Tuning a minibinder against a Pseudomonas tail fiber assembly protein

The target is a Pseudomonas tail fiber assembly protein, or possibly one domain of it: MNVYAQINDAKVVEIIPPYVNESGEAVPIEQRYTPEFVQTLVDITDVNPRPLEGWTYDGSVFAAPVPYVPTAAEIIERNTQQRASLMNGAAQSMSPVMVSLQLGNATEEEVAIAKDWQGYYRALKEVDVSLAEPDWPEAPPHI

The starting binder is a helical protein of 68 residues: NERKRREEEEKERNRRKFIIEELQKMLDALGGSGLEEAIRIMIIMKERFGLSPFEILMMLLAIRERRR

The two are predicted to dock like this:
Amino acid sequence: MNVYAQINDAKVVEIIPPYVNESGEAVPIEQRYTPEFVQTLVDITDVNPRPLEGWTYDGSVFAAPVPYVPTAAEIIERNTQQRASLMNGAAQSMSPVMVSLQLGNATEEEVAIAKDWQGYYRALKEVDVSLAEPDWPEAPPHI
Amino acid sequence: NERKRREEEEKERNRRKFIIEELQKMLDALGGSGLEEAIRIMIIMKERFGLSPFEILMMLLAIRERRR
């Protein structure tokens, strides 16, 4: 039983399955469609891997669509936004301690907290945003 | 000669039945009424099966009679 791909503009737009009549006989493709439409079809019964809708066809070769891969620009934009978000969160976490530091009355615990967040902030600045999976530093365990 | 006539009649019955089934599938997939969708179905029926607007109408009436 034969399977066909309908080609339009070098792309597979439909997969046409076999048709079996009430007597259990496969109906030939030429009896189902006009000759003009049949000319747009390619027999894919023995094509492996089997083409699907959205594949390309150049007259001899079927090719799967290229999976979505972010561009370098999209990767940089995404990671830059993530870095900015993490840096803003670090600044928010440091805000109460920064008041104590400014006034000169920070406790030893507050100084240690500020140092941890400052180190995180500086590590964030060093992250390579061009990598698909950047080495994000681990945030300190404090609120 | 008679064998040839019988083969041609069977081919036409197979073709007609297939076309009606394909039209039914397109109608079932049509979620709402719309001029663009009706025009698209008319174009498909002409391009794939060579049907005139009159032939499409006659098949639509046959489908409606069967859905009672």
């Amino acid at each position: 039983m034969n399977v066909y791909a309908q080609i339009n503009d070098a792309k597979v737009v439909e997969i046409i399955p076999p048709y079996v009549n009430e007597s259990g006989e496969a109906v030939p493709i030429e009896q189902r469609y006009t000759p003009e439409f049949v000319q747009t079809l390619v027999d894919i019964t023995d094509v492996n891997p089997r083409p699907l809708e959205g594949w390309t066809y150049d007259g001899s070769v079927f090719a799967a669509p290229v999976p979505y891969v972010p561009t370098a620009a999209e990767i940089i934009e995404r990671n830059t936004q993530q870095r900015a978000s993490l840096m803003n969160g670090a600044a928010q976490s440091m805000s109460p301690v920064m008041v104590s530091l400014q006034l000169g009355n920070a406790t030893e615990e507050e100084v240690a907290i500020a140092k941890d967040w400052q180190g995180y902030y500086r590590a964030l600045k060093e992250v390579d945003v061009s990598l698909a999976e950047p080495d994000w530093p681990e945030a300190p365990p404090h609120i | 000669n008679e064998r040839k006539r019988r083969e041609e009649e069977e081919k036409e019955r197979n073709r007609r039945k297939f076309i009606i089934e394909e039209l039914q599938k397109m109608l079932d997939a049509l979620g709402g009424s719309g001029l663009e969708e009706a025009i698209r179905i008319m174009i498909i029926m002409k391009e794939r099966f060579g049907l005139s607007p009159f032939e499409i109408l006659m098949m639509l009436l046959a489908i409606r009679e069967r859905r009672r």

The structures and binding effects described here are plausible, but they are computed, not measured.

The target's site offers acidic residues (E14, E22, E25), aromatic rings (Y19, Y33, F37) and their neighbors V27, Q31, R32 and T34. On the binder's first helix, E10 lies near the target's like-charged E25, K11 touches Q31, N14 touches V27, and K17 forms a salt bridge with E22. Binder F18 nestles against Y19, R32 and Y33, and binder E21 hydrogen-bonds to Y19.

On the binder's second helix, E47 and R48 use their backbones to hydrogen-bond to target T34. R48 also pairs with target E14 and lies against Y33 and F37, while binder F49 touches Y33. Every swap below is in the binder, and each variant is built from and compared with the best design so far.

Does the K17I, E47R, F49G variant improve predicted binding? Result: No, it is a regression. The variant cannot be placed reliably on the target. Isoleucine cannot keep the salt bridge to target E22, and glycine has no ring to lay against Y33. Either loss could matter, but the three swaps are not separated.

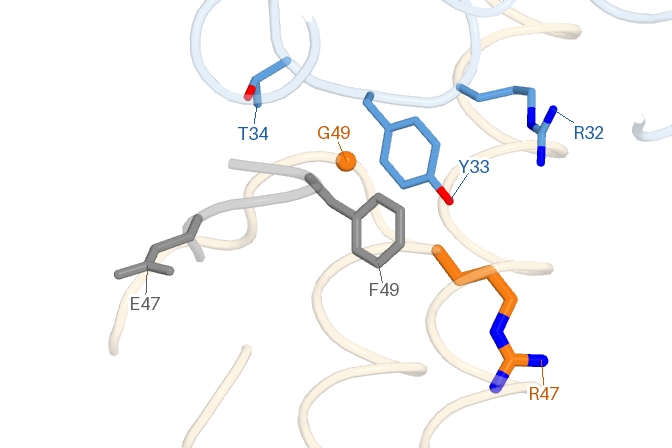
E47R and F49G near target R32, Y33 and T34, overlaid on the earlier pose, with old side chains gray, new ones orange and target residues blue. Each close-up shows one of several predicted models, with close polar atoms joined by dashes; some don't hold up in repeat predictions, and the text doesn't count them.

Is the E47S, F49E, G50L variant a weaker or stronger partner? Result: Weaker, the prediction suggests. No dependable pose emerges. A carboxylate replaces the ring beside target Y33, and leucine crowds a loop position where glycine only grazed T34. Both failures so far remove F49, though other swaps accompany it.

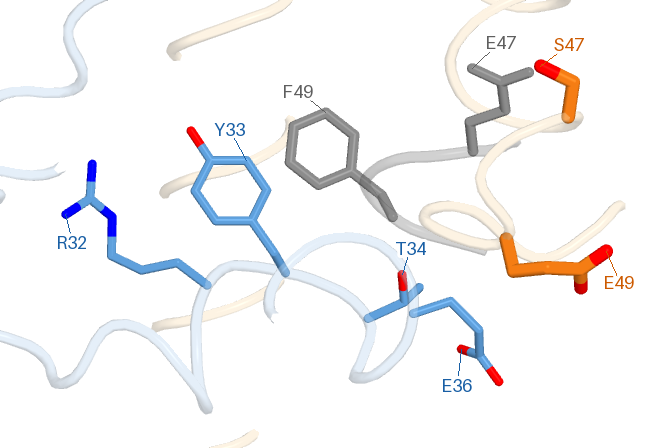
F49E and E47S overlaid on the earlier pose, near target R32, Y33, T34 and E36.

Would N14D with I56T make the binder better? Result: Probably, yes, as modelled. D14 stays against target V27 and gains a hydrogen bond to target N21, whose amide suits a carboxylate partner. Binder R15 now touches Q31, and binder E10 no longer sits close to E25. Position 56, on the third helix, has no lasting target contact, so D14 is the likelier cause. Both swaps are carried forward.

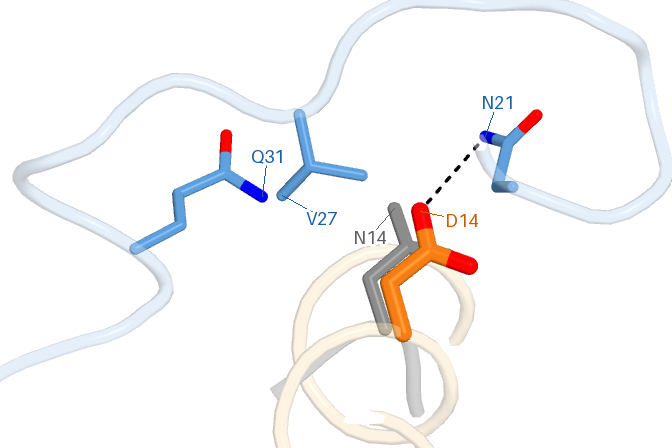
N14D with target N21, V27 and Q31.

Should K11H with R15T be classed as affinity-enhancing, affinity-reducing or neutral? Result: Strongly affinity-reducing, by prediction. The binder's placement becomes uncertain. Both original side chains lay against target Q31, and the shorter replacements may fit there less well, although neither is tested alone.

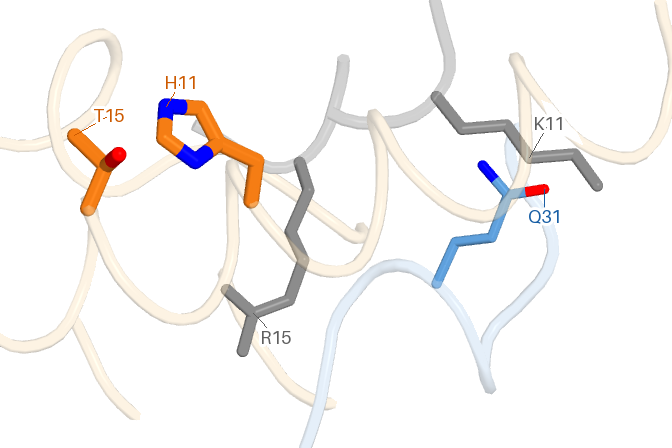
K11H and R15T overlaid on the earlier pose, beside target Q31.

Can I order R48K without worrying about losing binding? Result: Yes, binding is expected to improve. Lysine keeps the salt bridge to target E14, the packing against Y33 and F37, and the backbone bond to T34. Like arginine, it offers a hydrocarbon stem for the rings and a positive tip for the acid. The unchanged contacts do not explain the gain. K48 is carried forward.

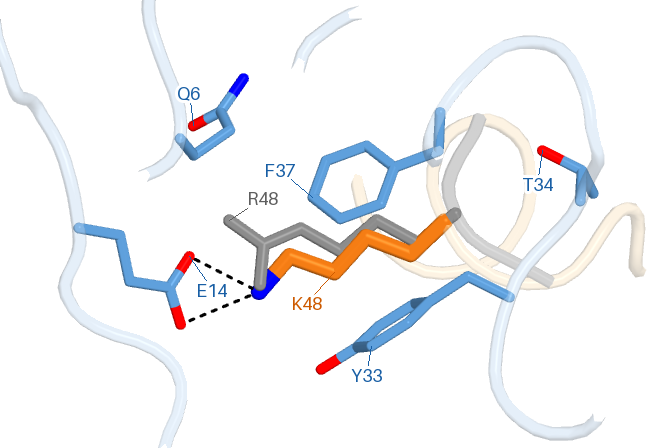
R48K among target Q6, E14, Y33, T34 and F37.

How is binding affected by F18I? Result: Very negatively, in the model. This single swap leaves no reliable pose. Phenylalanine spread a flat ring against target Y19, R32 and Y33, and the shorter, branched isoleucine presumably cannot cover that surface. Being hydrophobic appears not to be enough.

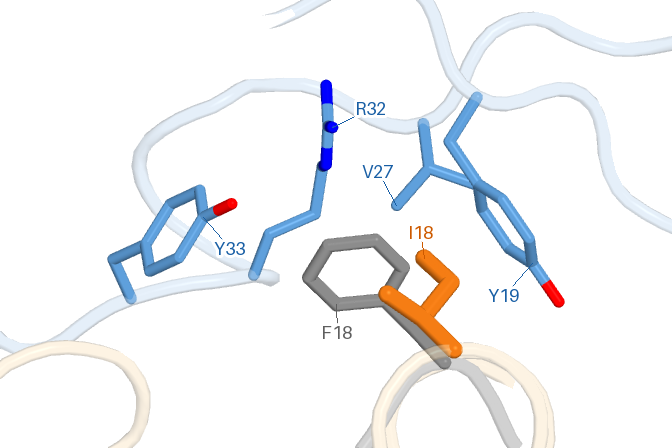
F18I overlaid on the earlier pose, near target Y19, V27, R32 and Y33.

Does the D14L, K17R variant represent an improvement? Result: No, it is a large predicted regression. The complex is no longer well defined. Leucine cannot hydrogen-bond to target N21, whereas arginine could in principle still pair with E22. That makes D14L the more natural suspect, without clearing K17R.

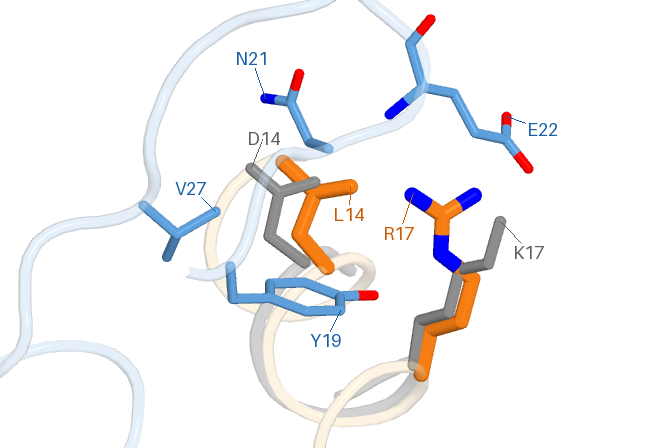
D14L and K17R overlaid on the earlier pose, near target Y19, N21, E22 and V27.

Is the R15M, E47L variant a weaker or stronger partner? Result: Much weaker, it appears from the prediction. It finds no settled position. Methionine removes the polar tip beside target Q31. Leucine could still make the backbone bond to T34, but it puts a greasy group where a charged one was. The blame cannot be divided.

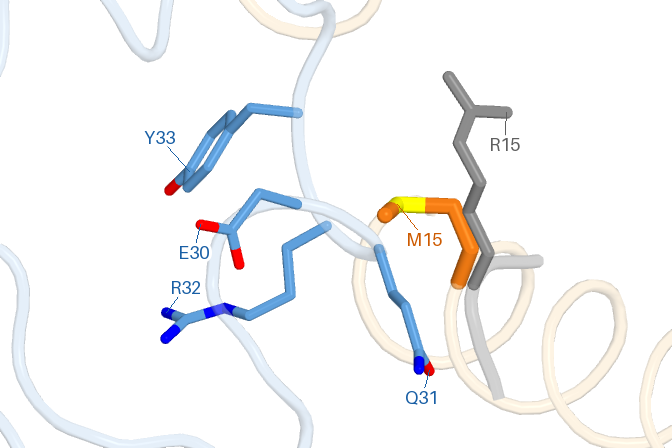
R15M overlaid on the earlier pose, near target E30, Q31, R32 and Y33.

Would F18R with K48L make the binder better? Result: Probably not; its computed binding looks far worse. No convincing pose remains. Arginine replaces the binder's central ring and brings a positive charge toward target R32, while leucine gives up the salt bridge to target E14.

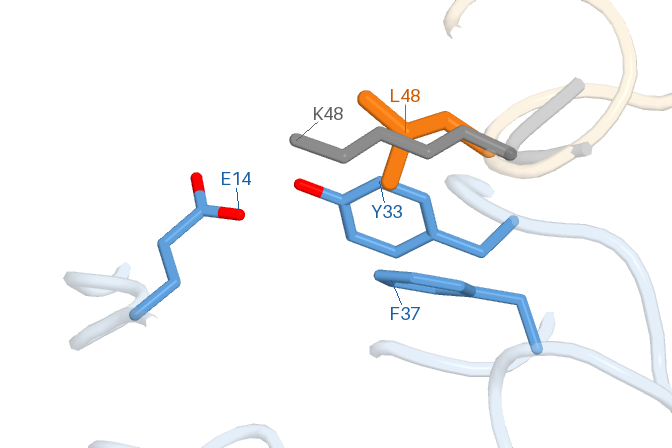
K48L overlaid on the earlier pose, near target E14, Y33 and F37.

Is R15D with K48V affinity-enhancing, affinity-reducing or neutral? Result: Sharply affinity-reducing, as computed. The docking is unreliable. Aspartate shortens the side chain at target Q31 and reverses its charge. Valine is uncharged, so cannot pair with target E14, and is probably too short to lie along Y33 and F37.

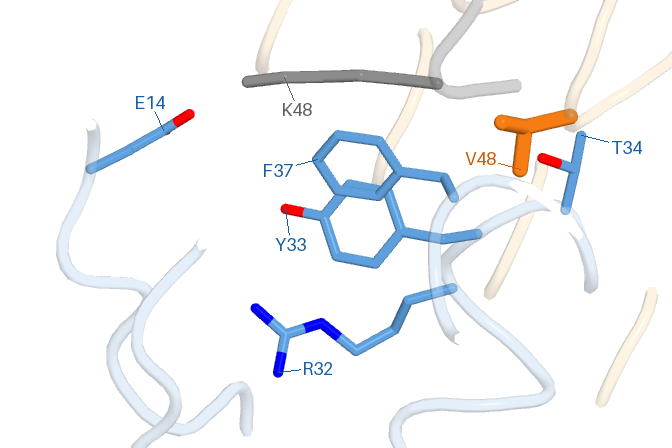
K48V overlaid on the earlier pose, near target E14, R32, Y33, T34 and F37.

Can I order D14F, F18L and E47Q together without losing binding? Result: No, predicted binding drops. This variant does keep a pose. F14 lies against target Y19 and V27 but loses the hydrogen bond to N21. L18 still touches Y19 and R32 but no longer Y33, and binder K11 leaves Q31.

Q47 keeps the backbone bond to target T34 and adds contact with F37, and binder K25 gains a salt bridge to target E14. These additions apparently do not make up for the losses.

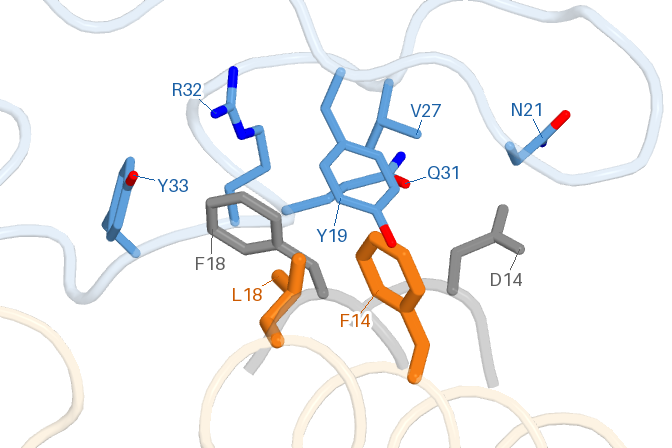
D14F and F18L with target Y19, N21, V27, Q31, R32 and Y33.

How is binding affected by K11L with G50S? Result: Negatively, and by a wide predicted margin. The pose becomes doubtful. Leucine puts a branched, nonpolar group beside target Q31, and serine replaces the glycine near T34. Glycine allows backbone angles that other residues resist, so the binder's loop may be strained, but this is only an inference.

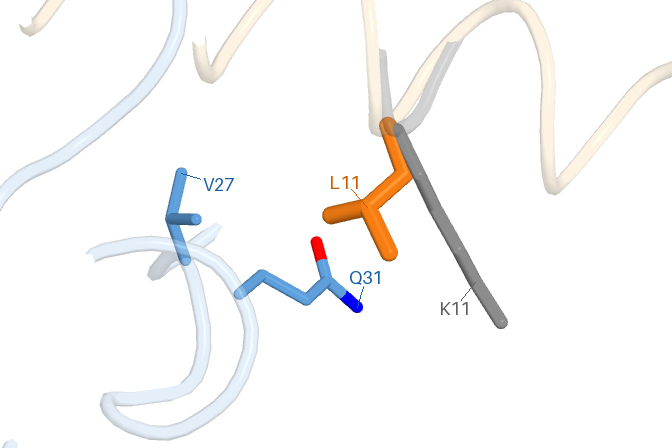
K11L overlaid on the earlier pose, near target V27 and Q31.

Does the R15L, K48Y variant improve on the best design so far? Result: No, it is modelled as a major regression. It cannot be positioned with confidence. Tyrosine might seem to suit the target's Y33 and F37, but it is bulky and has no charge for E14. Leucine also strips away the polar group beside Q31.

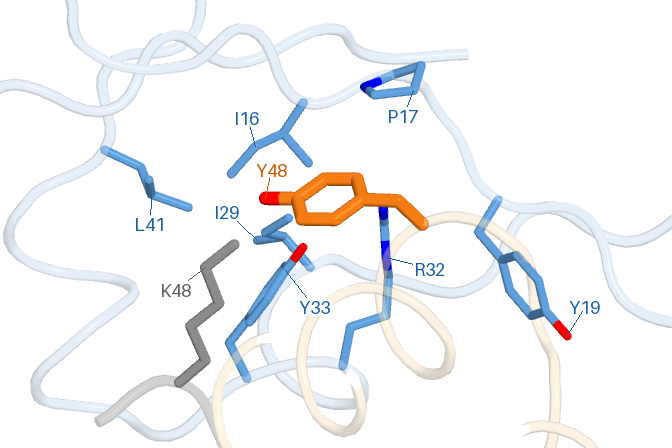
K48Y overlaid on the earlier pose, near target I16, P17, Y19, I29, R32, Y33 and L41.

Is the F18S variant a weaker or stronger partner? Result: Far weaker, according to the prediction. Again one swap at this position is enough to unsettle the complex. Small, polar serine would leave target Y19, R32 and Y33 largely uncovered, which supports the idea that they need a broad ring.

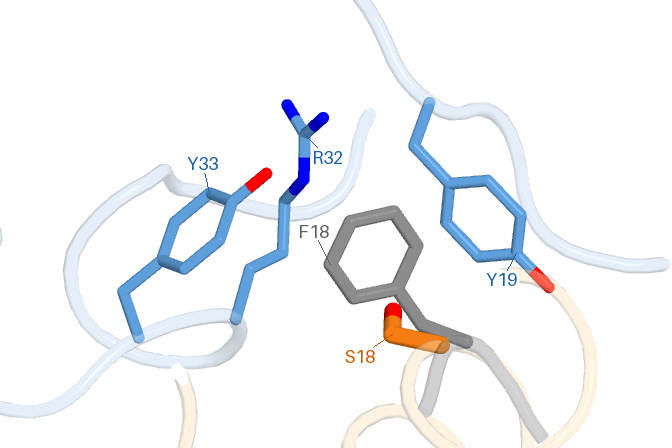
F18S overlaid on the earlier pose, near target Y19, R32 and Y33.

Would D14E, K17R and K48M together make the binder better? Result: Probably not; predicted binding looks much worse. No trustworthy pose is found. The first two swaps keep their charges but alter the reach toward target N21 and E22. Methionine mimics lysine's stem without its charge, so the salt bridge to target E14 is a plausible, though not isolated, loss.

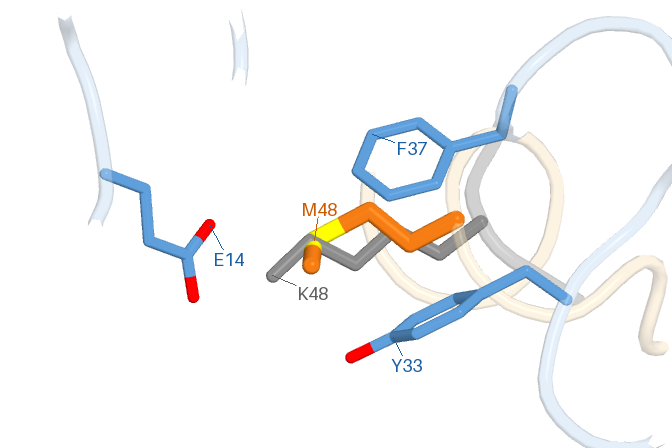
K48M overlaid on the earlier pose, near target E14, Y33 and F37.

Would you class E10K with E47R as affinity-enhancing, affinity-reducing or neutral? Result: Affinity-enhancing, in the model. K10 forms a salt bridge with target E25, where the glutamate had no steady partner, although binder D14 slips off V27. R47 keeps the backbone bond to T34. The new charge pair is a likely reason, but the swaps share the credit, and both are carried forward. E47R also appeared in the first variant, which shifts suspicion there toward K17I and F49G.

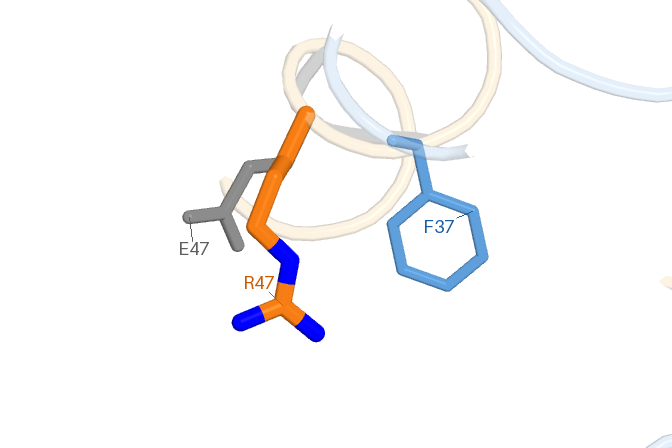
E47R beside target F37.

Can I order K48L with F49A without risking binding? Result: No, binding is expected to fall steeply. The model offers no firm placement. Leucine cannot pair with target E14, and alanine removes a ring from Y33, so neighboring contacts on the second helix are probably weakened together.

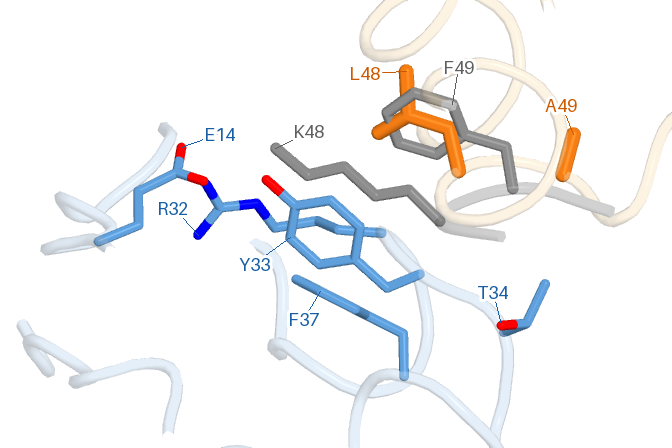
K48L and F49A with target E14, R32, Y33, T34 and F37.

How is binding affected by E2R, A38L and M59L? Result: Positively, by prediction. None of these positions keeps a contact with the target before or after, though binder D14 returns to V27. The contacts do not really explain the gain; an effect on the binder's fold or overall charge is possible. All three swaps are carried forward.

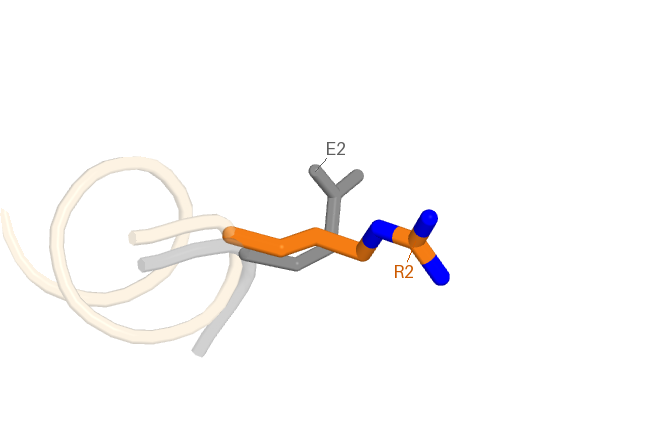
E2R, with no target residue close enough to be drawn.

Does the K11A, L60I variant represent an improvement? Result: No; predicted binding is about the same. Alanine still touches target Q31, binder R15 also rests against it, and position 60 stays clear of the target. Lysine's length and charge therefore seem dispensable at 11, so the earlier K11H and K11L failures may reflect their shapes or their partner swaps. Neither swap is kept.

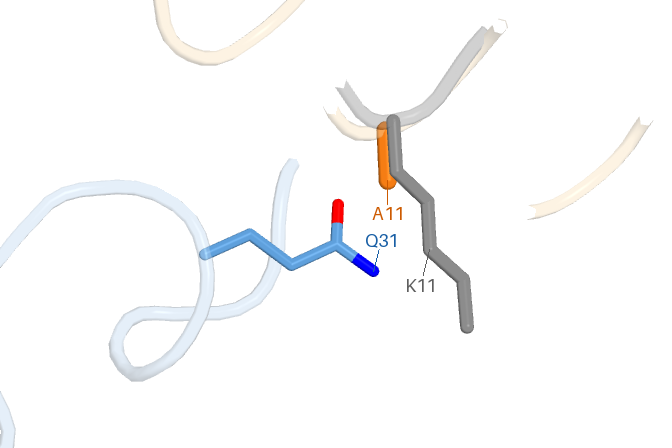
K11A beside target Q31.

The best design overall carries E2R, E10K, N14D, A38L, E47R, R48K, I56T and M59L. Its predicted binding is far better than the start's, and its interface is modelled with confidence: NRRKRREEEKKERDRRKFIIEELQKMLDALGGSGLEELIRIMIIMKRKFGLSPFETLMLLLAIRERRR

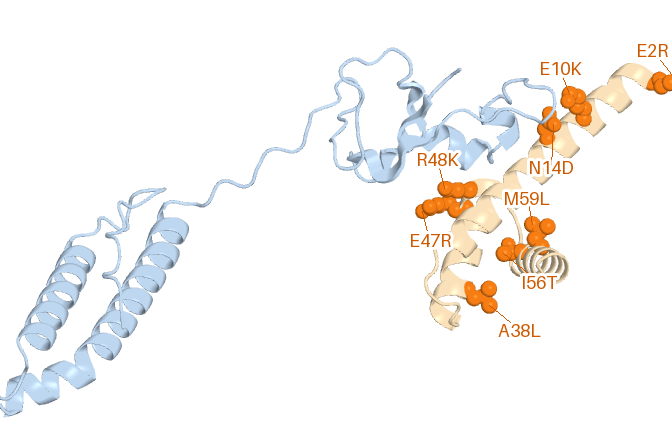
The final complex, with the target pale blue, the binder pale orange and side chains that differ from the start as orange spheres.

The predictions favor an aromatic center surrounded by matched polar groups. The clearest preference is phenylalanine at binder position 18, against target Y19, R32 and Y33. At 48 they favor a long, positive side chain, lysine over arginine, which lies along Y33 and F37 and reaches target E14. Position 47 bonds to T34 through its backbone and accepts either charge.

On the first helix, the favored design has lysines at 10 and 17 for target E25 and E22, aspartate at 14 for target N21, and arginine at 15, which in the final model hydrogen-bonds to the backbone of Q31. Binder E21, never varied, bonds to Y19, and position 11 can be lysine or alanine.

The predictions argue against losing the ring at 18 or the charge at 48. They also discourage replacing D14, R15, K17, F49 or G50. Apart from position 18, however, those warnings rest on combined swaps and are less certain.